Biochemist: The site on this MoaD/ThiS family protein from Desulfobacterales mixes greasy helix side chains with acidic residues and exposed strand backbone. How does a nanobody cover the grease while satisfying the polar groups?

The target is: MSITVKTYLTMRQVMDNRAVFDVEFDRISIKNLLVELTLMFGPEFKSMVFEENTLNIGPHVRILVNGKHYGTLPDQLNTILTSDDEIGLFPPIAGG

The starting nanobody is: QVQLVESGGGLVQAGGTLKLSCAASGSIDSFTSMAWYRQAPGKQRELVASITVTGVAIYADSVKGRFTISKDNAENTLYLRMNSLKPEDTAVYYCKARRHSDSTSDRYWGQGTQVTVSS

Modelled complex:
Amino acid sequence: MSITVKTYLTMRQVMDNRAVFDVEFDRISIKNLLVELTLMFGPEFKSMVFEENTLNIGPHVRILVNGKHYGTLPDQLNTILTSDDEIGLFPPIAGG
Amino acid sequence: QVQLVESGGGLVQAGGTLKLSCAASGSIDSFTSMAWYRQAPGKQRELVASITVTGVAIYADSVKGRFTISKDNAENTLYLRMNSLKPEDTAVYYCKARRHSDSTSDRYWGQGTQVTVSS
């Protein structure tokens, strides 16, 4: 399965200055995707997305799934992604 | 100290196939991720593909469907299979490894291997 990840604003700076990635996976939730991206991009990405020493999304971080905020989805961060899903990653606005 | 040694580069005609290898030496600890980057003349180094310890892979959109990243954990070797090569893929390809996701100092780079795609 494959999805598209788009990066916006200062999120690009911690993701090699690239606006778009294609992600290949067998099965992945939104939360698992963020963990995998931390393994790839390191502490700079982690500090933008997660509250320190937790797997909780920071207060002003936005994650859109096909244009909809993850919090509006029935399973929220546990939503299992499917092929051709588009994930938008935005950095924290107030914490930046 | 980890050393990364790339191989498999060379000259190939457009539409051709190459398979790059990156052998890791040194520390026996698992890396959290490994990646291929490339740098063409006059350009900045760019991410081509990355794979995590759990097997999740990402690709730059310019190589999607043409390149496949993989790794053999037993041999601690990273691969990049490149199909349908284009002249725009001409670059020095670098192997990168990250040992720990919480440290910026645990990143390692190889010396690179040249890939040249002729029309």
């Amino acid at each position: 399965m494959s999805i598209t990840v788009k990066t916006y604003l200062t999120m690009r700076q911690v993701m090699d200055n690239r606006a778009v990635f294609d992600v290949e996976f067998d099965r992945i939730s939104i939360k698992n995707l963020l963990v995998e991206l931390t393994l790839m991009f390191g502490p700079e990405f982690k500090s933008m997305v997660f509250e320190e020493n937790t797997l909780n999304i920071g207060p002003h971080v936005r994650i859109l799934v096909n244009g909809k905020h993850y919090g509006t989805l029935p399973d929220q961060l546990n939503t299992i992604l499917t092929s051709d899903d588009e994930i938008g990653l935005f950095p924290p606005i107030a914490g930046g | 100290q980890v050393q990364l040694v790339e191989s498999g580069g060379g000259l190939v005609q457009a539409g051709g196939t190459l398979k790059l290898s990156c052998a890791a030496s040194g520390s026996i600890d698992s890396f959290t991720s490994m990646a291929w980057y490339r740098q063409a003349p006059g350009k900045q180094r760019e991410l081509v593909a990355s794979i995590t310890v759990t097997g999740v892979a990402i690709y730059a959109d310019s190589v999607k469907g043409r390149f496949t990243i993989s790794k053999d954990n037993a041999e601690n070797t990273l691969y990049l299979r490149m199909n349908s090569l284009k002249p725009e893929d001409t670059a020095v390809y670098y192997c990168k490894a990250r040992r720990h996701s919480d440290s910026t100092s645990d990143r390692y780079w190889g010396q690179g291997t040249q890939v040249t795609v002729s029309s």

Structural biologist: Its CDR1 and CDR3 meet the helical surface around target Leu39, while CDR2 reaches both the helix and the neighbouring strand. Numbering runs sequentially along each chain, without an antibody scheme. All structures and binding effects here are model predictions, and experiments might disagree.

Biochemist: In the opening round, does binding get worse or better with p.Thr54Ser?

Structural biologist: Worse, by prediction. Either residue at this CDR2 position hydrogen-bonds to target Glu36, so the lost methyl may help orient the hydroxyl. Contacts also shift elsewhere, with binder Leu47 leaving target Asp16 and Phe41, so the cause is uncertain. The starting design remains the current lead.

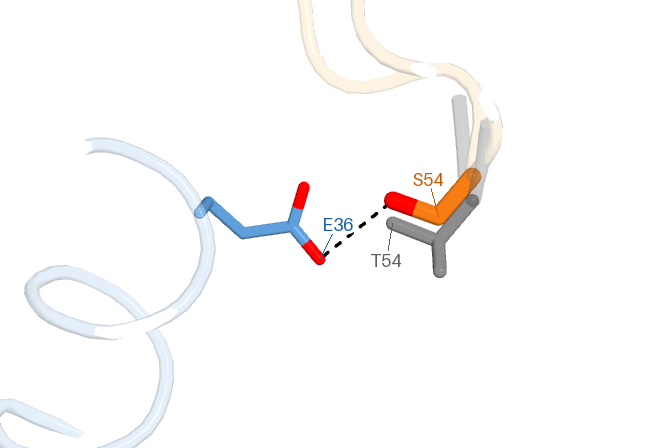
Binder p.Thr54Ser beside target Glu36, with the old side chain gray, the new one orange and target residues blue. Dashes in these pictures mark polar contacts in a single prediction; the text goes by what most predictions agree on, which may be fewer bonds.

Biochemist: What happens to affinity with p.Tyr59Phe?

Structural biologist: Predicted affinity holds about steady. This CDR2 residue keeps its backbone hydrogen bond to target Asp22 and still rests against Glu24. Neither contact needs the hydroxyl, which seems dispensable, although a few contacts elsewhere lapse. Tyr59 stays.

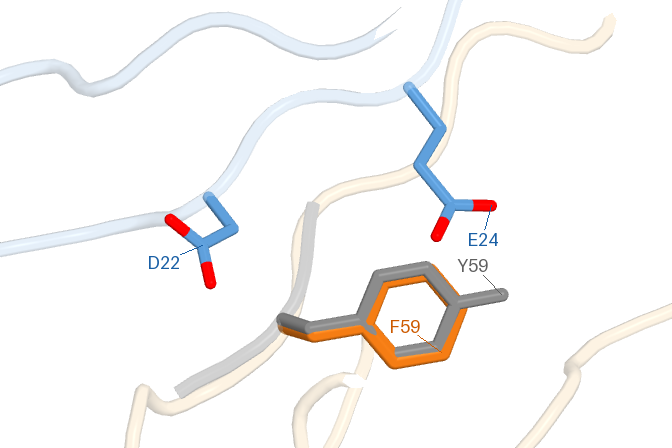
Binder p.Tyr59Phe with target Asp22 and Glu24.

Biochemist: What does p.Val53Met do to the interaction?

Structural biologist: It is predicted to loosen it greatly. Val53 in CDR2 only grazes target Leu39, and the methionine variant has no reliable placement on the target. That faint contact explains little; perhaps the compact valine supports the loop's shape. We keep it.

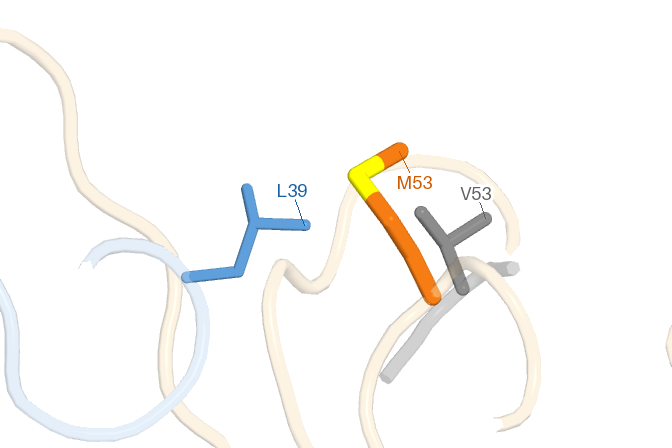
Binder p.Val53Met near target Leu39.

Biochemist: Is p.Ser33Tyr better, worse or a tie?

Structural biologist: Far worse, as modelled. Ser33 in CDR1 hydrogen-bonds to the backbone of target Leu39 and lies against Met40. With tyrosine, no dependable complex emerges. A serine so close to the helix probably leaves no room for a ring, and the current lead is unchanged.

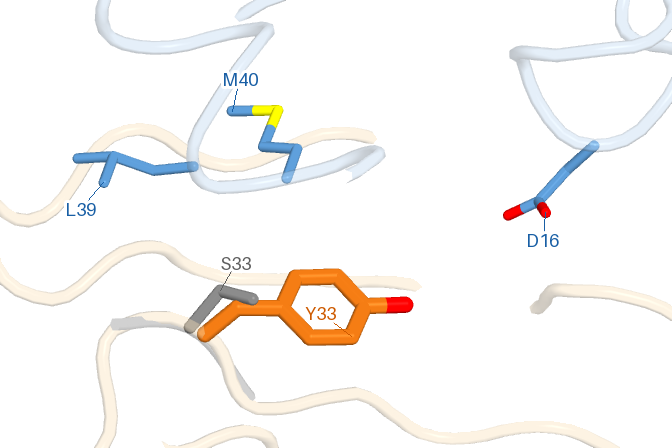
Binder p.Ser33Tyr with target Asp16, Leu39 and Met40.

Biochemist: Does the p.Ala57Trp variant hold the target more tightly?

Structural biologist: Seemingly not; its predicted grip loosens sharply. Ala57 in CDR2 pairs its backbone with that of target Glu24, whereas the variant's binding geometry is unresolved. A broad, rigid indole may interfere with that pairing. The substitution is dropped.

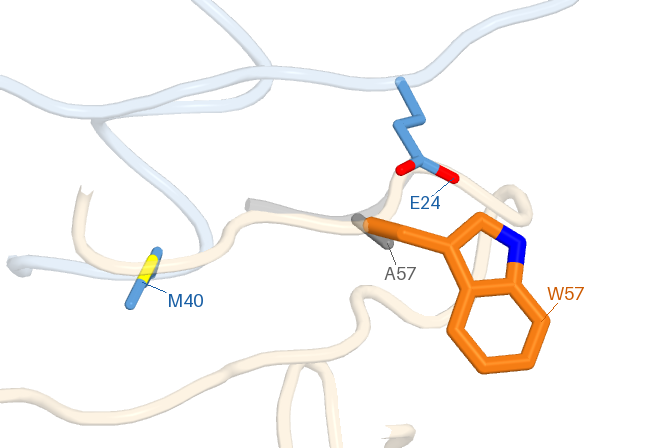
Binder p.Ala57Trp with target Glu24 and Met40.

Biochemist: Does p.Ile51Phe make the binder stickier?

Structural biologist: No, it is expected to be much less sticky. Ile51 has no lasting target contact, yet the variant cannot be placed with confidence. This CDR2 position usually faces the nanobody's core, so a ring might distort the loop from behind. Ile51 remains.

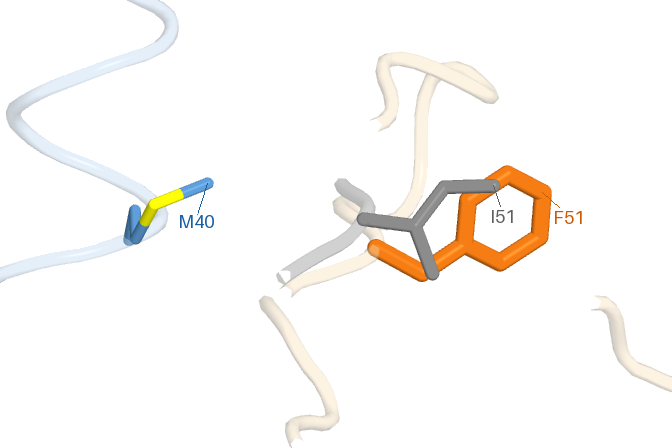
Binder p.Ile51Phe near target Met40.

Biochemist: Does binding get worse or better with p.Ser33His?

Structural biologist: Much worse, most likely. The prediction settles on no trustworthy arrangement. Histidine can form hydrogen bonds, but like tyrosine it seems too bulky to take serine's place against target Leu39 and Met40. We retain Ser33.

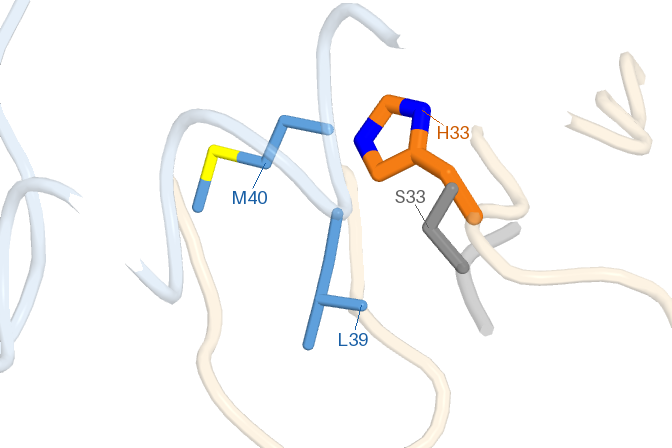
Binder p.Ser33His with target Leu39 and Met40.

Biochemist: How does affinity respond to p.Thr52Ile?

Structural biologist: Computed affinity falls steeply. Thr52 in CDR2 hydrogen-bonds to target Glu36 while nestling against Leu39 and Met40, serving both chemistries of the site. The isoleucine variant finds no convincing fit. It lacks the hydroxyl and adds bulk, and either could matter, so threonine stays.

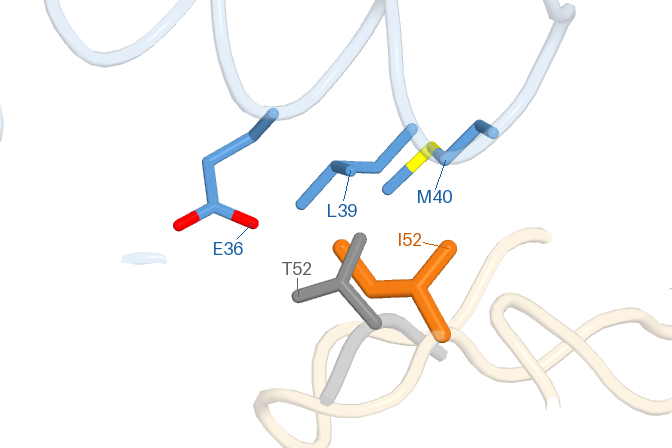
Binder p.Thr52Ile with target Glu36, Leu39 and Met40.

Biochemist: What do p.Ile58Met and p.Thr104Asp together do to the interaction?

Structural biologist: They tighten it in the prediction. Met58 in CDR2 covers the same hydrophobic patch as isoleucine: target Phe21, Val23, Met40 and Phe41. In CDR3, Thr104 brushes target Pro43 and Glu44, while Asp104 has no persistent partner. Methionine may fit the patch better, but neither substitution can be credited alone. Both enter the current lead.

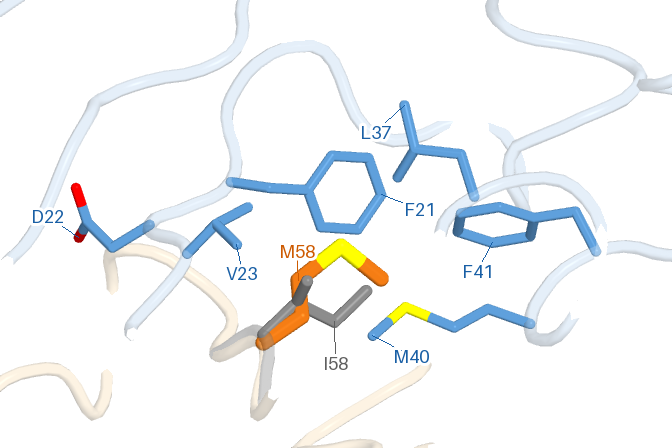
Binder p.Ile58Met with target Phe21, Val23, Met40 and Phe41.

Biochemist: How would you tag p.Thr52Val with p.Arg98Tyr: better, worse or tie?

Structural biologist: Predicted to be far worse. In the current lead, Thr52 bonds to target Glu36, and Arg98 in CDR3 hydrogen-bonds to the Met40 backbone and touches Gly42. The variant has no credible binding mode. Valine removes a hydroxyl and tyrosine replaces a flexible donor with a stiff ring, but this round cannot divide the blame. Neither is kept.

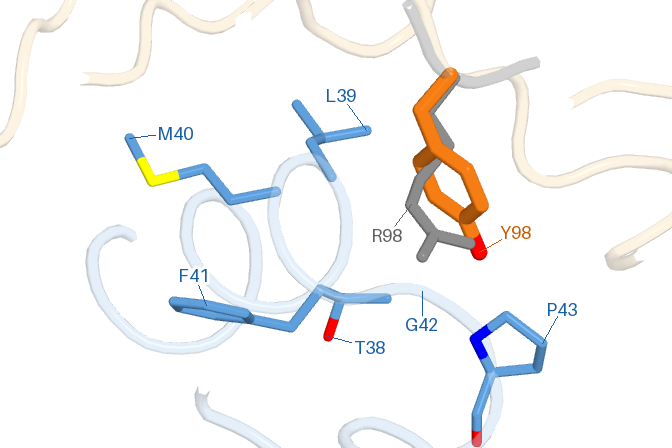
Binder p.Arg98Tyr near target Met40 and Gly42, with the variant laid onto the earlier design's pose.

Biochemist: Do p.Ala57Ser and p.Arg98Gln together give a tighter hold?

Structural biologist: Seemingly not; the modelled grip stays similar. Ser57 preserves the backbone pairing with target Glu24, and Gln98 keeps the hydrogen bond to the Met40 backbone. It gives up Gly42, which binder His100 now touches, along with Pro43. Arginine's charge appears unnecessary, though the two substitutions could offset each other. The current lead stands.

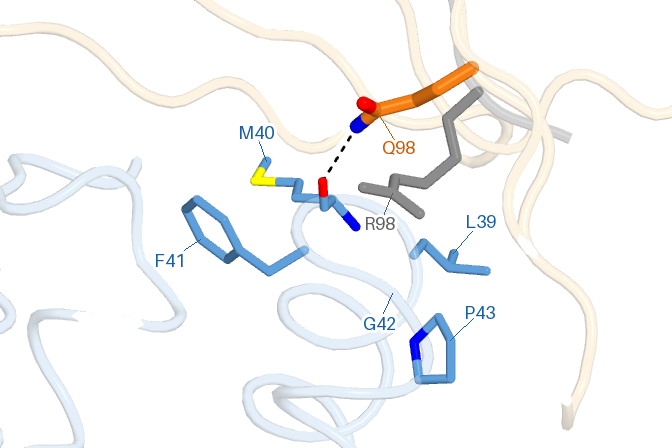
Binder p.Arg98Gln with target Met40, Gly42 and Pro43.

Biochemist: Does p.Ala57Lys make it stickier?

Structural biologist: Yes, stickier by prediction. The backbone bond to target Glu24 persists, and binder Ser101 regains a contact with Leu39 that it lost when Met58 and Asp104 arrived. No salt bridge appears, but a positive charge may suit this acidic strand, and lysine can bend away where tryptophan presumably cannot. Lys57 joins the current lead.

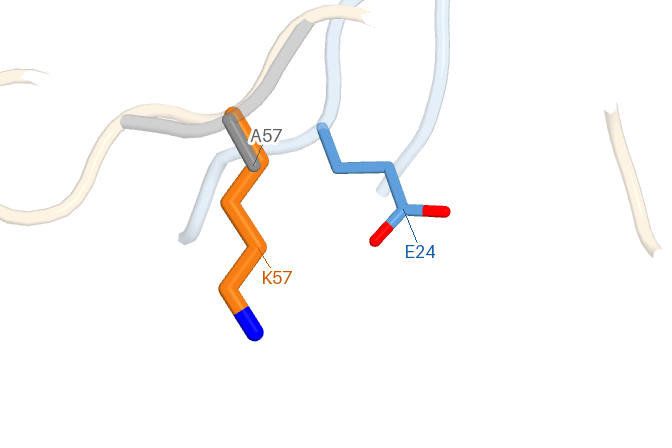
Binder p.Ala57Lys beside target Glu24.

Biochemist: Is binding worse or better with p.Thr52Lys plus p.Ser101Gly?

Structural biologist: Far worse, most likely. Thr52 fits against target Glu36, Leu39 and Met40, and Ser101 in CDR3 touches Thr38 and Leu39; the variant yields no dependable placement. Lysine may be too long despite its attraction to glutamate, and glycine may slacken the loop. Their effects are inseparable here, and both are discarded.

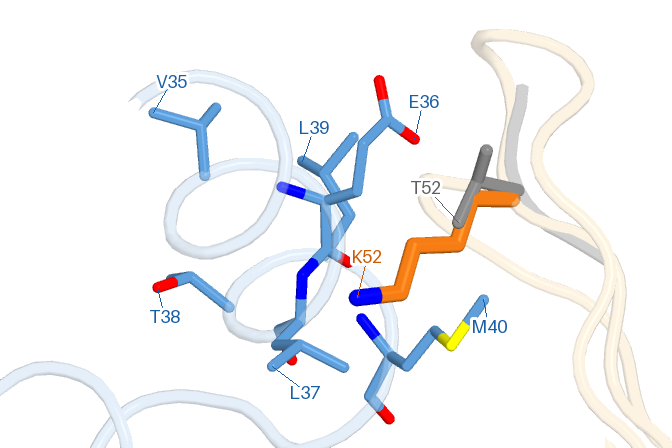
Binder p.Thr52Lys near target Glu36, Leu39 and Met40, with the variant laid onto the earlier design's pose.

Biochemist: What happens to affinity when p.Met58Leu is introduced?

Structural biologist: Predicted affinity rises. Leucine meets the same target residues, Phe21, Val23, Met40 and Phe41, so the gain isn't explained by new partners. It may match the patch more closely than isoleucine while sacrificing less flexibility than methionine. The current lead takes Leu58.

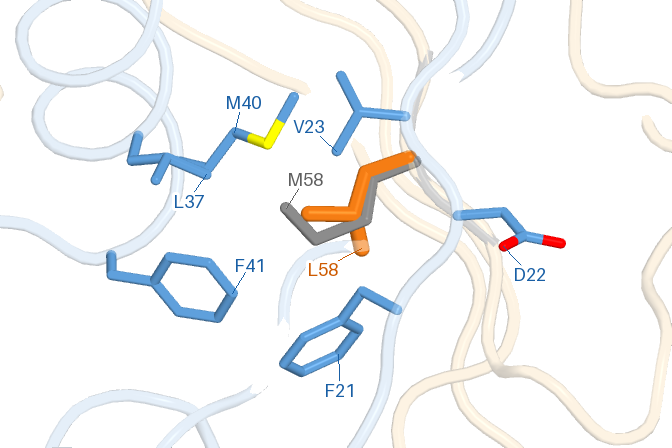
Binder p.Met58Leu with target Phe21, Val23, Met40 and Phe41.

Biochemist: And what does p.Ser101Tyr do to the interaction?

Structural biologist: Nothing notable; the computed interaction holds. Tyrosine keeps serine's contacts with target Thr38 and Leu39 and also reaches Lys46. There seems to be room for a ring here, but touching more surface brings no clear benefit. Ser101 stays.

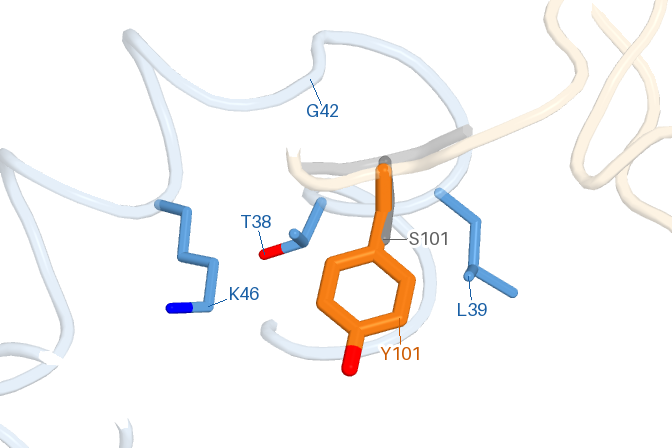
Binder p.Ser101Tyr with target Thr38, Leu39 and Lys46.

Biochemist: Better, worse or tie for p.Ser101Thr?

Structural biologist: A predicted tie. Threonine sits against target Thr38 and Leu39 just as serine does. Together with tyrosine, that suggests a tolerant position at the rim of the interface. The current lead is unchanged.

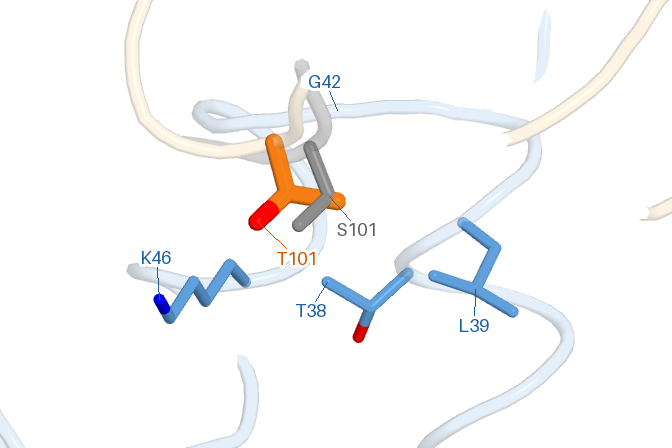
Binder p.Ser101Thr with target Thr38 and Leu39.

Biochemist: Does p.Thr52Val on its own hold the target more tightly?

Structural biologist: Seemingly not; the predicted grip loosens greatly. Valine still touches target Leu39 and Met40 but loses Glu36, hydrogen bond included. Binder Ser33 also leaves Met40, and Asp104 comes near the like-charged target Glu44. Since valine nearly matches threonine's shape, the hydroxyl looks decisive, which also fits the isoleucine and lysine variants. Thr52 is retained.

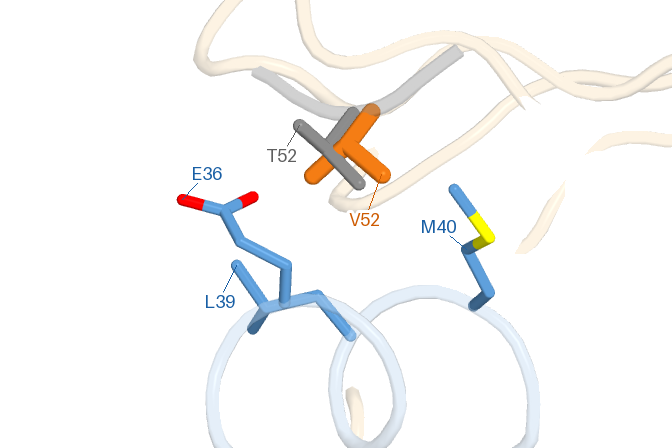
Binder p.Thr52Val with target Glu36, Leu39 and Met40.

Biochemist: Do p.Ser33Val and p.Leu58Ser together make the binder stickier?

Structural biologist: No, much less sticky, as modelled. Val33 touches target Leu39 and Met40 but lacks serine's hydrogen bond, and binder Thr32 loses its bond to the Leu39 backbone too, although Arg98 gains one. Ser58 keeps Phe21 and Met40 but no longer reaches Val23 or Phe41. Either the disturbed bonding or the poorly covered patch could be responsible. Neither substitution is carried forward.

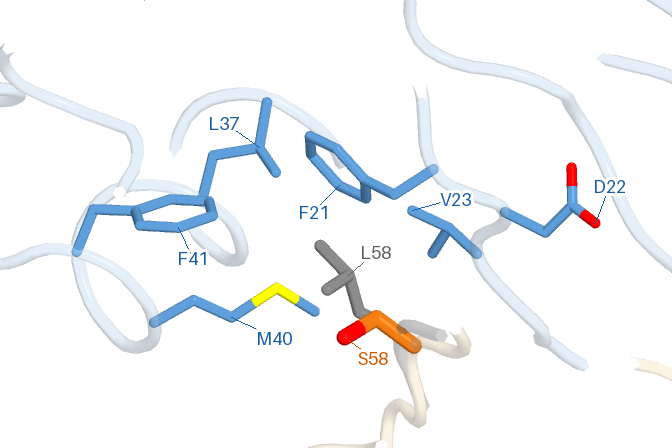
Binder p.Leu58Ser with target Phe21, Val23, Met40 and Phe41.

Biochemist: Which design comes out best overall?

Structural biologist: The one carrying p.Ala57Lys, p.Ile58Leu and p.Thr104Asp. It is predicted to bind far better than the starting nanobody, with a confidently modelled interface. Asp104 rests against target Pro43 in this complex, though its own contribution is never isolated.

Its sequence is: QVQLVESGGGLVQAGGTLKLSCAASGSIDSFTSMAWYRQAPGKQRELVASITVTGVKLYADSVKGRFTISKDNAENTLYLRMNSLKPEDTAVYYCKARRHSDSDSDRYWGQGTQVTVSS

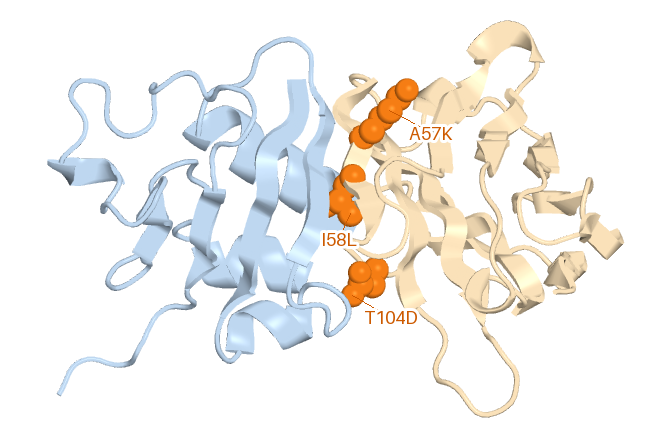
The whole final complex, with the target pale blue, the binder pale orange and side chains that differ from the start as orange spheres.

Biochemist: So what does this target want from a binder?

Structural biologist: The predictions favor small hydroxyl-bearing residues against the helix: binder Thr52 and Thr54 for target Glu36, and Ser33, beside Thr32, for the Leu39 backbone. At binder position 58 they favor a sizeable nonpolar side chain, leucine best among those tried, covering target Phe21, Val23, Met40 and Phe41.

Along the strand, binder positions 57 and 59 pair their backbones with target Glu24 and Asp22, with lysine preferred at 57 and either tyrosine or phenylalanine accepted at 59. The framework adds Tyr37 bonding to target Asp16, and salt bridges from Glu46 to target Arg18 and from Lys64 to target Asp22, though no round varies them. Binder position 101 accepts serine, threonine or tyrosine.

The predictions argue against rings at binder positions 33 and 51, tryptophan at 57, methionine at 53 and, most clearly, losing the hydroxyl at 52, even to a side chain of nearly the same shape.